Interviewer: The target is a polymer-forming cytoskeletal protein from Acinetobacter, possibly just one domain of it: MNNRVNKKYFAIFSLLMLSPMAWSATCNKAMNNTMINGDLNVPAVATCIINNTVVNGDVIAQKNSTLVVDKATVHGDINAEGAKVVKILSSAIQGDVKTSHISAAFVIDKSAINGDLSCLGNARLSGGNNAISGSKSAQCK

The starting design is a 64-residue minibinder: QEEKEKEIKKLIAFFVFVQSELKTAFFQLLEQLGLSSESDFSKVNKFFDKINEKFLAFIKKLKQ

Backbone model:
């Protein structure tokens, strides 16, 4: 390959880097010892386990889903509305944790949140030993 | 006594987030070097687990 071909290929690659690199991956199984560069979506009724993993984006749990975040780092927000089970264990969340109407259980234990923690109308809230830098609202006051 | 507990929580939050940023940087470096298998990331995770255990022991001494 010559320099003119490489420059054209490099220019095309550079233009792609100017586009928004926002993407989301689907999580319906366990993710162990890995890194996700983007958002993570837990489909309705699916089970997602994020273990010893770095998520460079948001985690969004859909209705009736199960989300377990264990020994993980989430650089964005965790959003869960109408999920069935959400467990946040021994994890670091740089953004907000927004939960509402979780139907079976919301557990947050031994975790640190740099943003706000919102807990609205969740069925069974439990856990402790957390460090929340932002505001706590509703059930989590 | 409540002020001491509040300051300890701030220290825990600071340590946890600094450790989180360092772990992320190592993961990103490993990915760029092509060393991004589950085993490679697991070694980094085990290293930070040991550090976290020592930090928690230090926090326990501060609360005594």
């Amino acid at each position: 390959m010559n320099n003119r071909v490489n420059k054209k290929y490099f220019a095309i690659f550079s233009l792609l880097m100017l586009s928004p690199m926002a993407w989301s991956a689907t999580c319906n199984k366990a993710m162990n010892n890995t890194m996700i560069n983007g958002d993570l979506n837990v489909p309705a009724v699916a089970t997602c386990i994020i273990n010893n993993t770095v998520v460079n984006g948001d985690v969004i749990a859909q209705k009736n889903s199960t989300l377990v975040v264990d020994k993980a780092t989430v650089h964005g927000d965790i959003n869960a509305e109408g999920a069935k089970v959400v467990k946040i264990l021994s994890s670091a969340i740089q953004g907000d944790v927004k939960t509402s109407h979780i139907s079976a259980a919301f557990v947050i234990d031994k975790s640190a949140i740099n943003g706000d923690l919102s807990c609205l109308g969740n069925a069974r809230l439990s856990g402790g030993n957390n460090a929340i830098s932002g505001s706590k609202s509703a059930q989590c006051k | 006594q409540e002020e001491k507990e509040k300051e300890i929580k701030k220290l825990i939050a600071f340590f946890v987030f600094v450790q989180s940023e360092l772990k992320t940087a190592f993961f990103q470096l490993l990915e760029q070097l092509g060393l991004s298998s589950e085993s490679d990331f697991s070694k980094v995770n085990k290293f930070f687990d040991k550090i976290n255990e020592k930090f928690l022991a230090f926090i326990k001494k501060l609360k005594q």

Where does it sit?

Designer: Its two helices lie against the target's strands and adjoining loops. Helix 1 covers the target's nonpolar M35, V54 and A112 and polar T73, H75 and Q94, while helix 2 meets the target's N33 and N52. The structures and binding outcomes here all come from computation, not experiment. Each round makes one swap in the template, the best design so far.

Interviewer: What does F27Y do in helix 1?

Designer: Predicted affinity is far lower. Both rings rest on the target's T34, M35 and V54, and tyrosine adds a hydrogen bond to the backbone of target N52. Burying the hydroxyl may cost more than that bond repays.

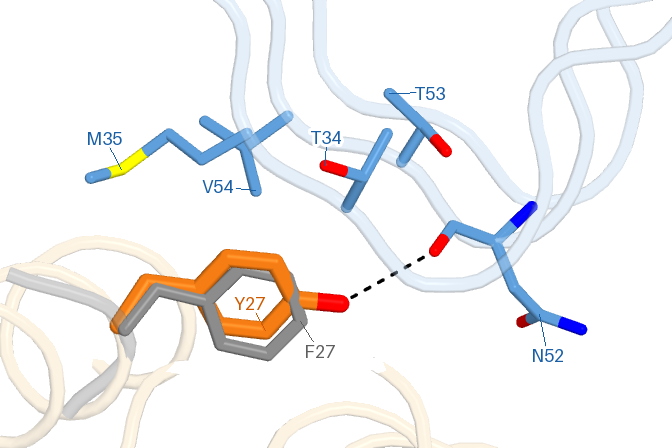
F27Y beside target T34, M35, N52 and V54, with the old side chain gray, the new one orange and target residues blue. The close-ups each come from a single predicted structure, whose polar contacts are dashed; a bond that most other predictions lack is treated as absent in the text.

Interviewer: And N45I, in helix 2?

Designer: It is computed to be unfavorable. Asparagine hydrogen-bonds to the target's N33 and N52 backbone, whereas isoleucine only leans on these residues. The pose shifts, and binder F17 loses target A92, I113 and N114, suggesting that the branched side chain fits poorly.

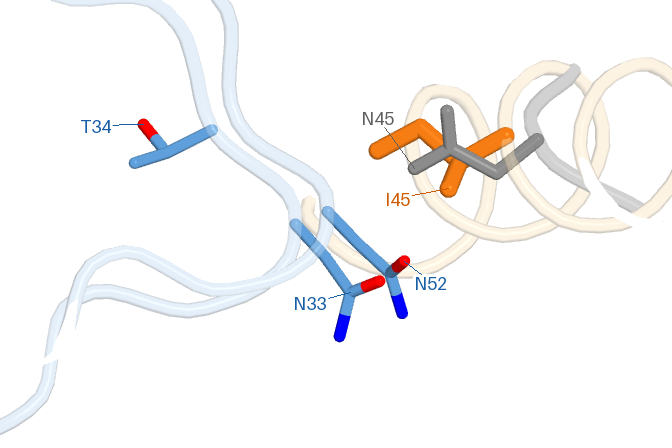
N45I with target N33, T34 and N52.

Interviewer: What about N45E?

Designer: The design is predicted to bind far more weakly. No reliable pose emerges, so what replaces asparagine's hydrogen bonds is unknown. A longer, charged side chain may be hard to accommodate against these target loops.

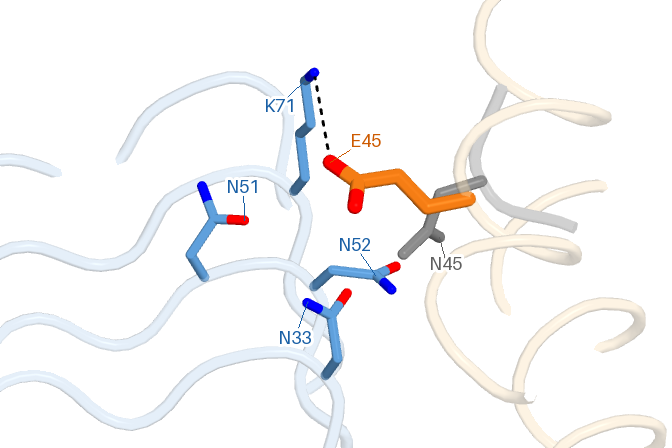
N45E near target N33, N51, N52 and K71.

Interviewer: How does E21F fare in helix 1?

Designer: The predicted effect is negative. Glutamate hydrogen-bonds to target Q94, while phenylalanine finds no lasting contact. The swap appears to give up a polar partner for nothing.

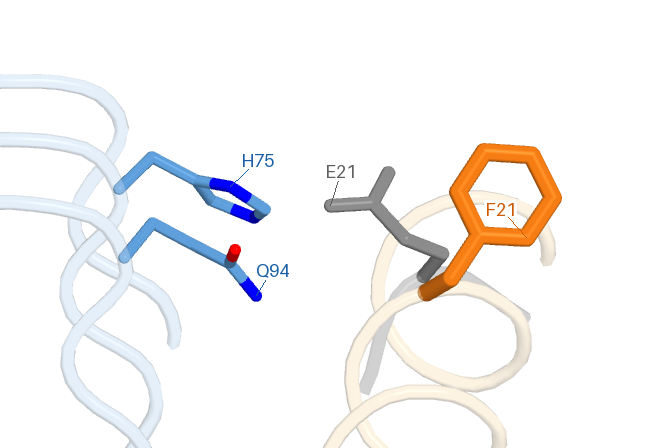
E21F with target H75 and Q94.

Interviewer: And N45G?

Designer: Predicted affinity is higher, and N45G enters the template. Glycine gives up asparagine's hydrogen bonds and only grazes target N52. Elsewhere, binder I12 gains contact with target N129 and A131, though binder T24 and E31 lose hydrogen bonds and binder K9 nears the like-charged target K136. Given the isoleucine and glutamate results, removing bulk may let the helices settle better.

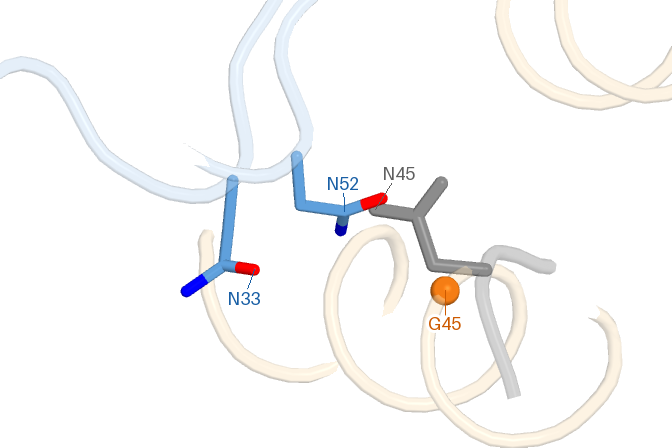
N45G beside target N33 and N52.

Interviewer: What comes of K23Q in helix 1?

Designer: It is computed to be unfavorable. Lysine hydrogen-bonds to the target's N52 and K71 backbone. Glutamine keeps these, adds a bond to target T73 and touches target V54. Other contacts rearrange both ways, and binder E21's lost bonds to target H75 and Q94, or the missing positive charge, may outweigh the gains.

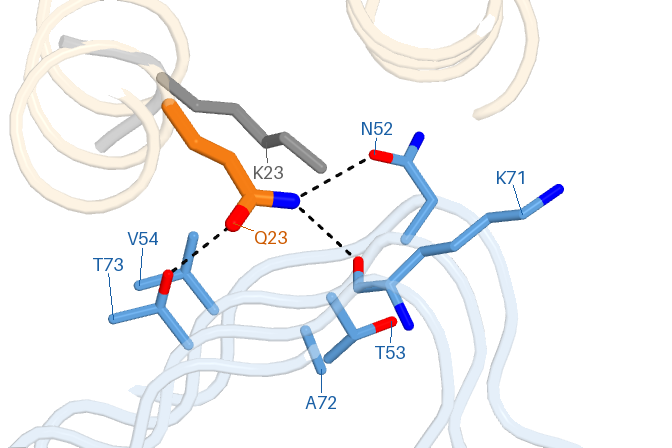
K23Q among target N52, V54, K71 and T73.

Interviewer: What does F27Y do with G45 in place?

Designer: Predicted affinity is again far lower. Here phenylalanine lies against the target's M35, N52 and V54. Tyrosine covers its T34, M35 and V54 and hydrogen-bonds to both the backbone and side chain of its N52. The patch seems to prefer a nonpolar ring even when a hydroxyl finds partners.

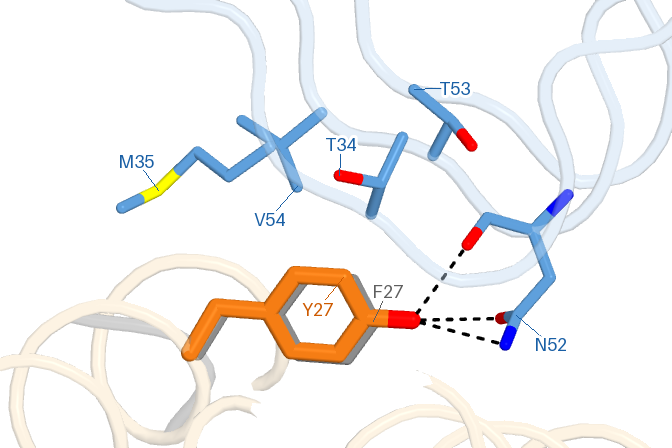
F27Y with target T34, M35, N52 and V54.

Interviewer: And V16Y, earlier in that helix?

Designer: The design is predicted to bind more weakly. Valine sits on the target's A92 and A112, while tyrosine leaves A92 and spreads over its K110, S111 and A112. A compact side chain probably matches these alanines better.

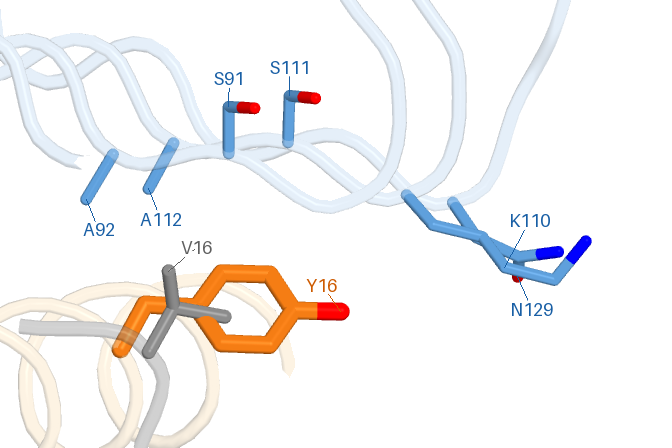
V16Y near target A92, K110, S111 and A112.

Interviewer: How about E21M?

Designer: The predicted effect is strongly negative. In this template glutamate hydrogen-bonds to target H75 and Q94, which methionine merely brushes. Binder I12 and F17 also lose some packing. Binder T24 and E31 regain hydrogen bonds, apparently without making up the loss.

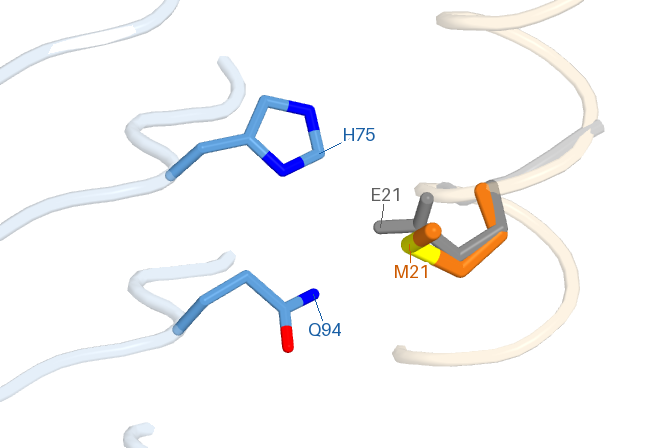
E21M by target H75 and Q94, with the old binder laid onto the new pose.

Interviewer: What about E31Y, near the end of helix 1?

Designer: Predicted affinity is about the same, so the template stays. Either side chain rests on target M35, which suggests this contact needs neither the charge nor the ring.

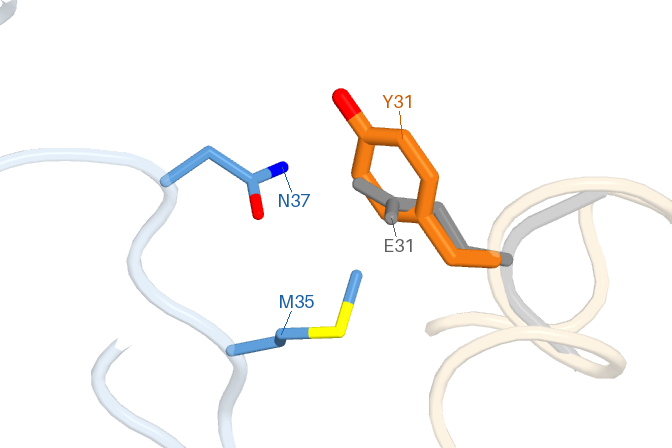
E31Y with target M35 and N37.

Interviewer: And E21S?

Designer: It is computed to be unfavorable. Glutamate's bonds to target H75 and Q94 disappear, and serine holds no steady contact, although binder T24 regains its bond to H75. Serine is polar but probably too short to stand in.

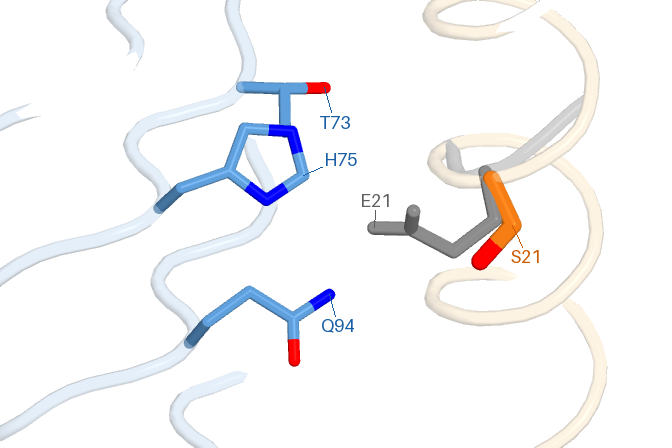
E21S near target T73, H75 and Q94.

Interviewer: What happens next door with S20V?

Designer: The design is predicted to bind more tightly, and S20V joins N45G in the template. Serine's hydrogen bond to target T73 gives way to valine packing against target T73, H75 and Q94, plausibly because even polar residues offer carbon surfaces to cover. The pose also shifts. Binder K9 leaves target K136 and makes a backbone hydrogen bond with target S133, while binder I12 trades target N129 for I132.

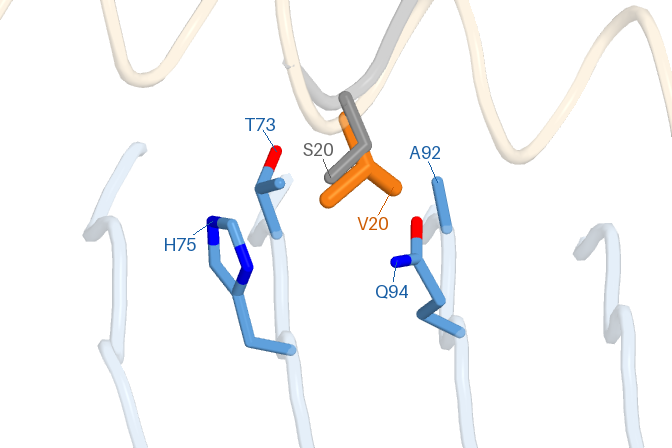
S20V among target T73, H75, A92 and Q94, with the old binder laid onto the new pose.

Interviewer: How does D49K fare in helix 2?

Designer: Predicted affinity is lower. Both side chains lie against target K71, but the swap puts a positive charge beside that lysine in place of a negative one. Repulsion is a likely cause, despite new hydrogen bonds elsewhere.

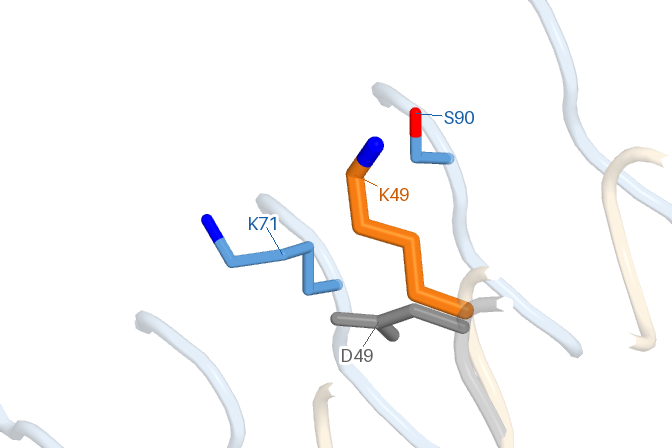
D49K with target K71 and S90.

Interviewer: And F27S?

Designer: It is computed to be strongly unfavorable. Phenylalanine covers the target's T34, M35 and V54, while serine scarcely reaches M35 and V54. Together with the tyrosine rounds, this suggests a need for bulk without a polar tip.

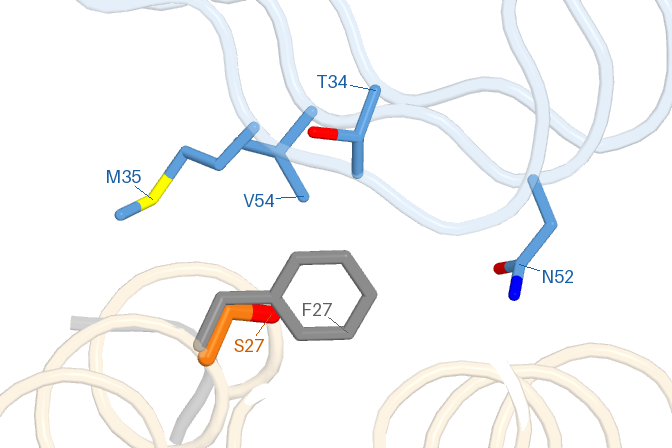
F27S beside target T34, M35, N52 and V54.

Interviewer: What does V16W do?

Designer: The design is predicted to bind far more weakly. Valine now contacts target A112 and N114, whereas tryptophan contacts target A92 and A112. Binder K9 loses its bond to target S133 as binder A13 gains one, and binder I12 and V20 lose some packing. As with tyrosine, a large ring may unseat the helix.

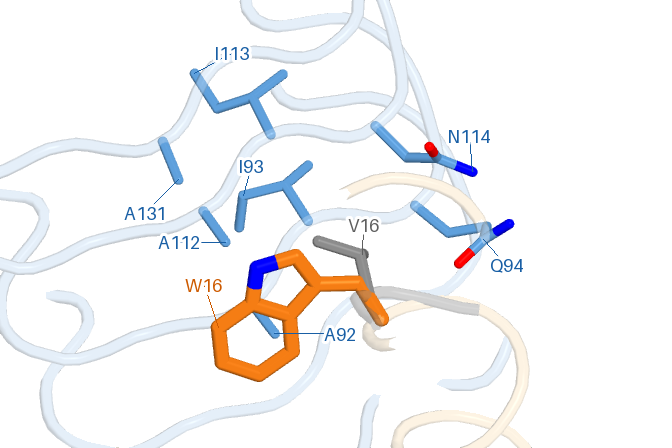
V16W near target A92, Q94, A112 and N114.

Interviewer: And L56N, late in helix 2?

Designer: The predicted effect is negative. Leucine nestles against target K110 and A131, and asparagine replaces that with a hydrogen bond to the K110 backbone. The nonpolar contact seems to be worth more.

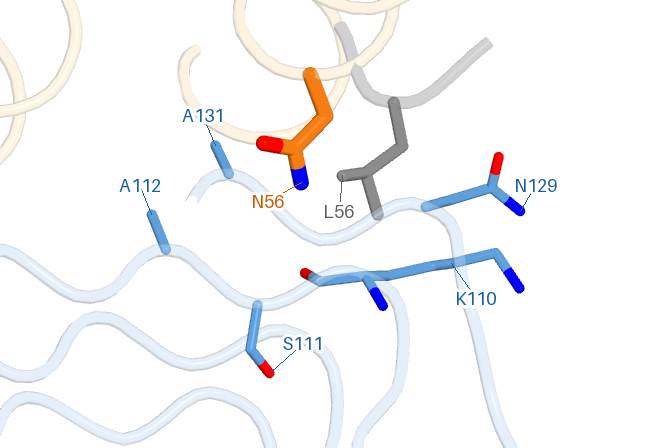
L56N with target K110, A112 and A131.

Interviewer: What about F41K, early in that helix?

Designer: The predicted effect is roughly neutral, and the template stays. Lysine loses the ring's contact with target T34 but keeps the one with target N33. The hydrogen bond to target N52 also survives, since it comes from the binder's backbone.

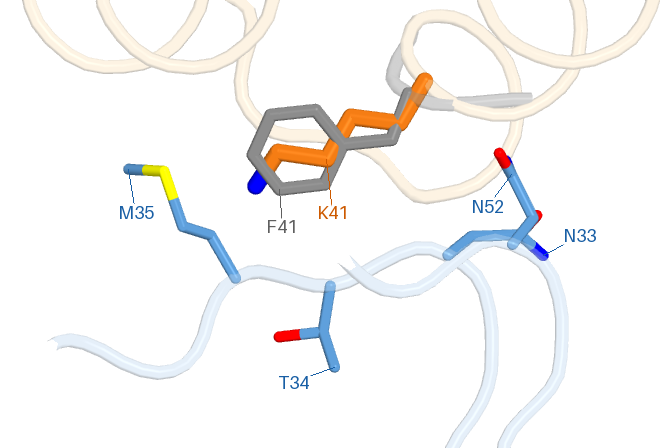
F41K beside target N33, T34 and N52.

Interviewer: And K60M, near the binder's C terminus?

Designer: Predicted affinity is essentially unchanged, so the swap is not kept. Lysine skims target N129 and methionine makes fuller contact, but this peripheral spot appears to contribute little.

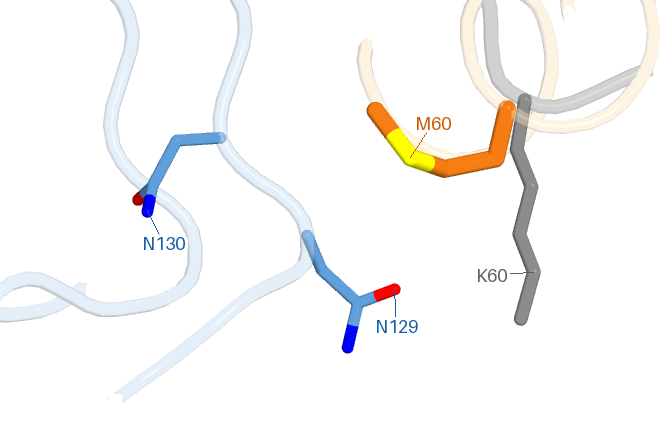
K60M with target N129 and N130.

Interviewer: What does E21S do with V20 in place?

Designer: It is computed to be about neutral, and the template keeps E21. In the shifted pose glutamate hardly reaches target H75 and Q94, and serine has no stable contact. The earlier penalty probably vanishes because the hydrogen bonds are already gone.

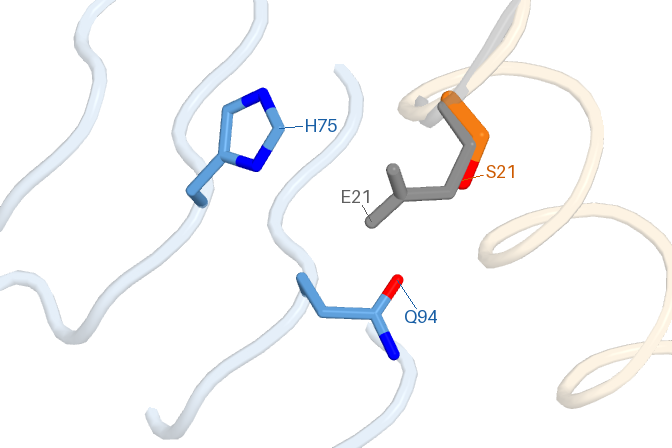
E21S beside target H75 and Q94.

Interviewer: Which design is best overall?

Designer: The one carrying N45G and S20V, which has a confidently modelled interface and is predicted to bind far more tightly than the start: QEEKEKEIKKLIAFFVFVQVELKTAFFQLLEQLGLSSESDFSKVGKFFDKINEKFLAFIKKLKQ

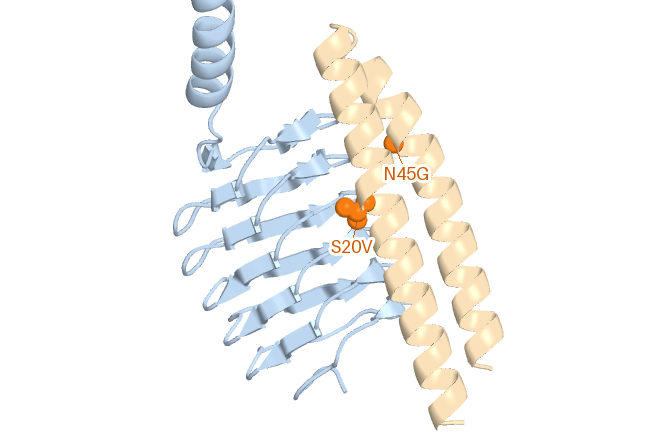
The whole final complex, with the target pale blue, the binder pale orange and the changes S20V and N45G as orange spheres.

Interviewer: What does this target want from a binder?

Designer: On helix 1, the predictions favor phenylalanine at 27 over the target's T34, M35 and V54, compact valine at 16 against target A112, and valine at 20 against target T73, H75 and Q94. They prefer lysine to glutamine at 23, beside target N52. Binder K9, I12 and T24 add contacts, though no swap tests them.

On helix 2, they favor glycine at 45, aspartate over lysine at 49 beside target K71, and leucine at 56 against target K110 and A131. Binder positions 31, 41 and 60 tolerate the swaps tried, and glutamate at 21 seems to matter only when the pose lets it hydrogen-bond.

The predictions argue against large rings at 16, tyrosine or serine at 27, and isoleucine or glutamate at 45. They also caution against adding hydrogen bonds for their own sake, since both retained swaps give up such bonds and still raise predicted affinity.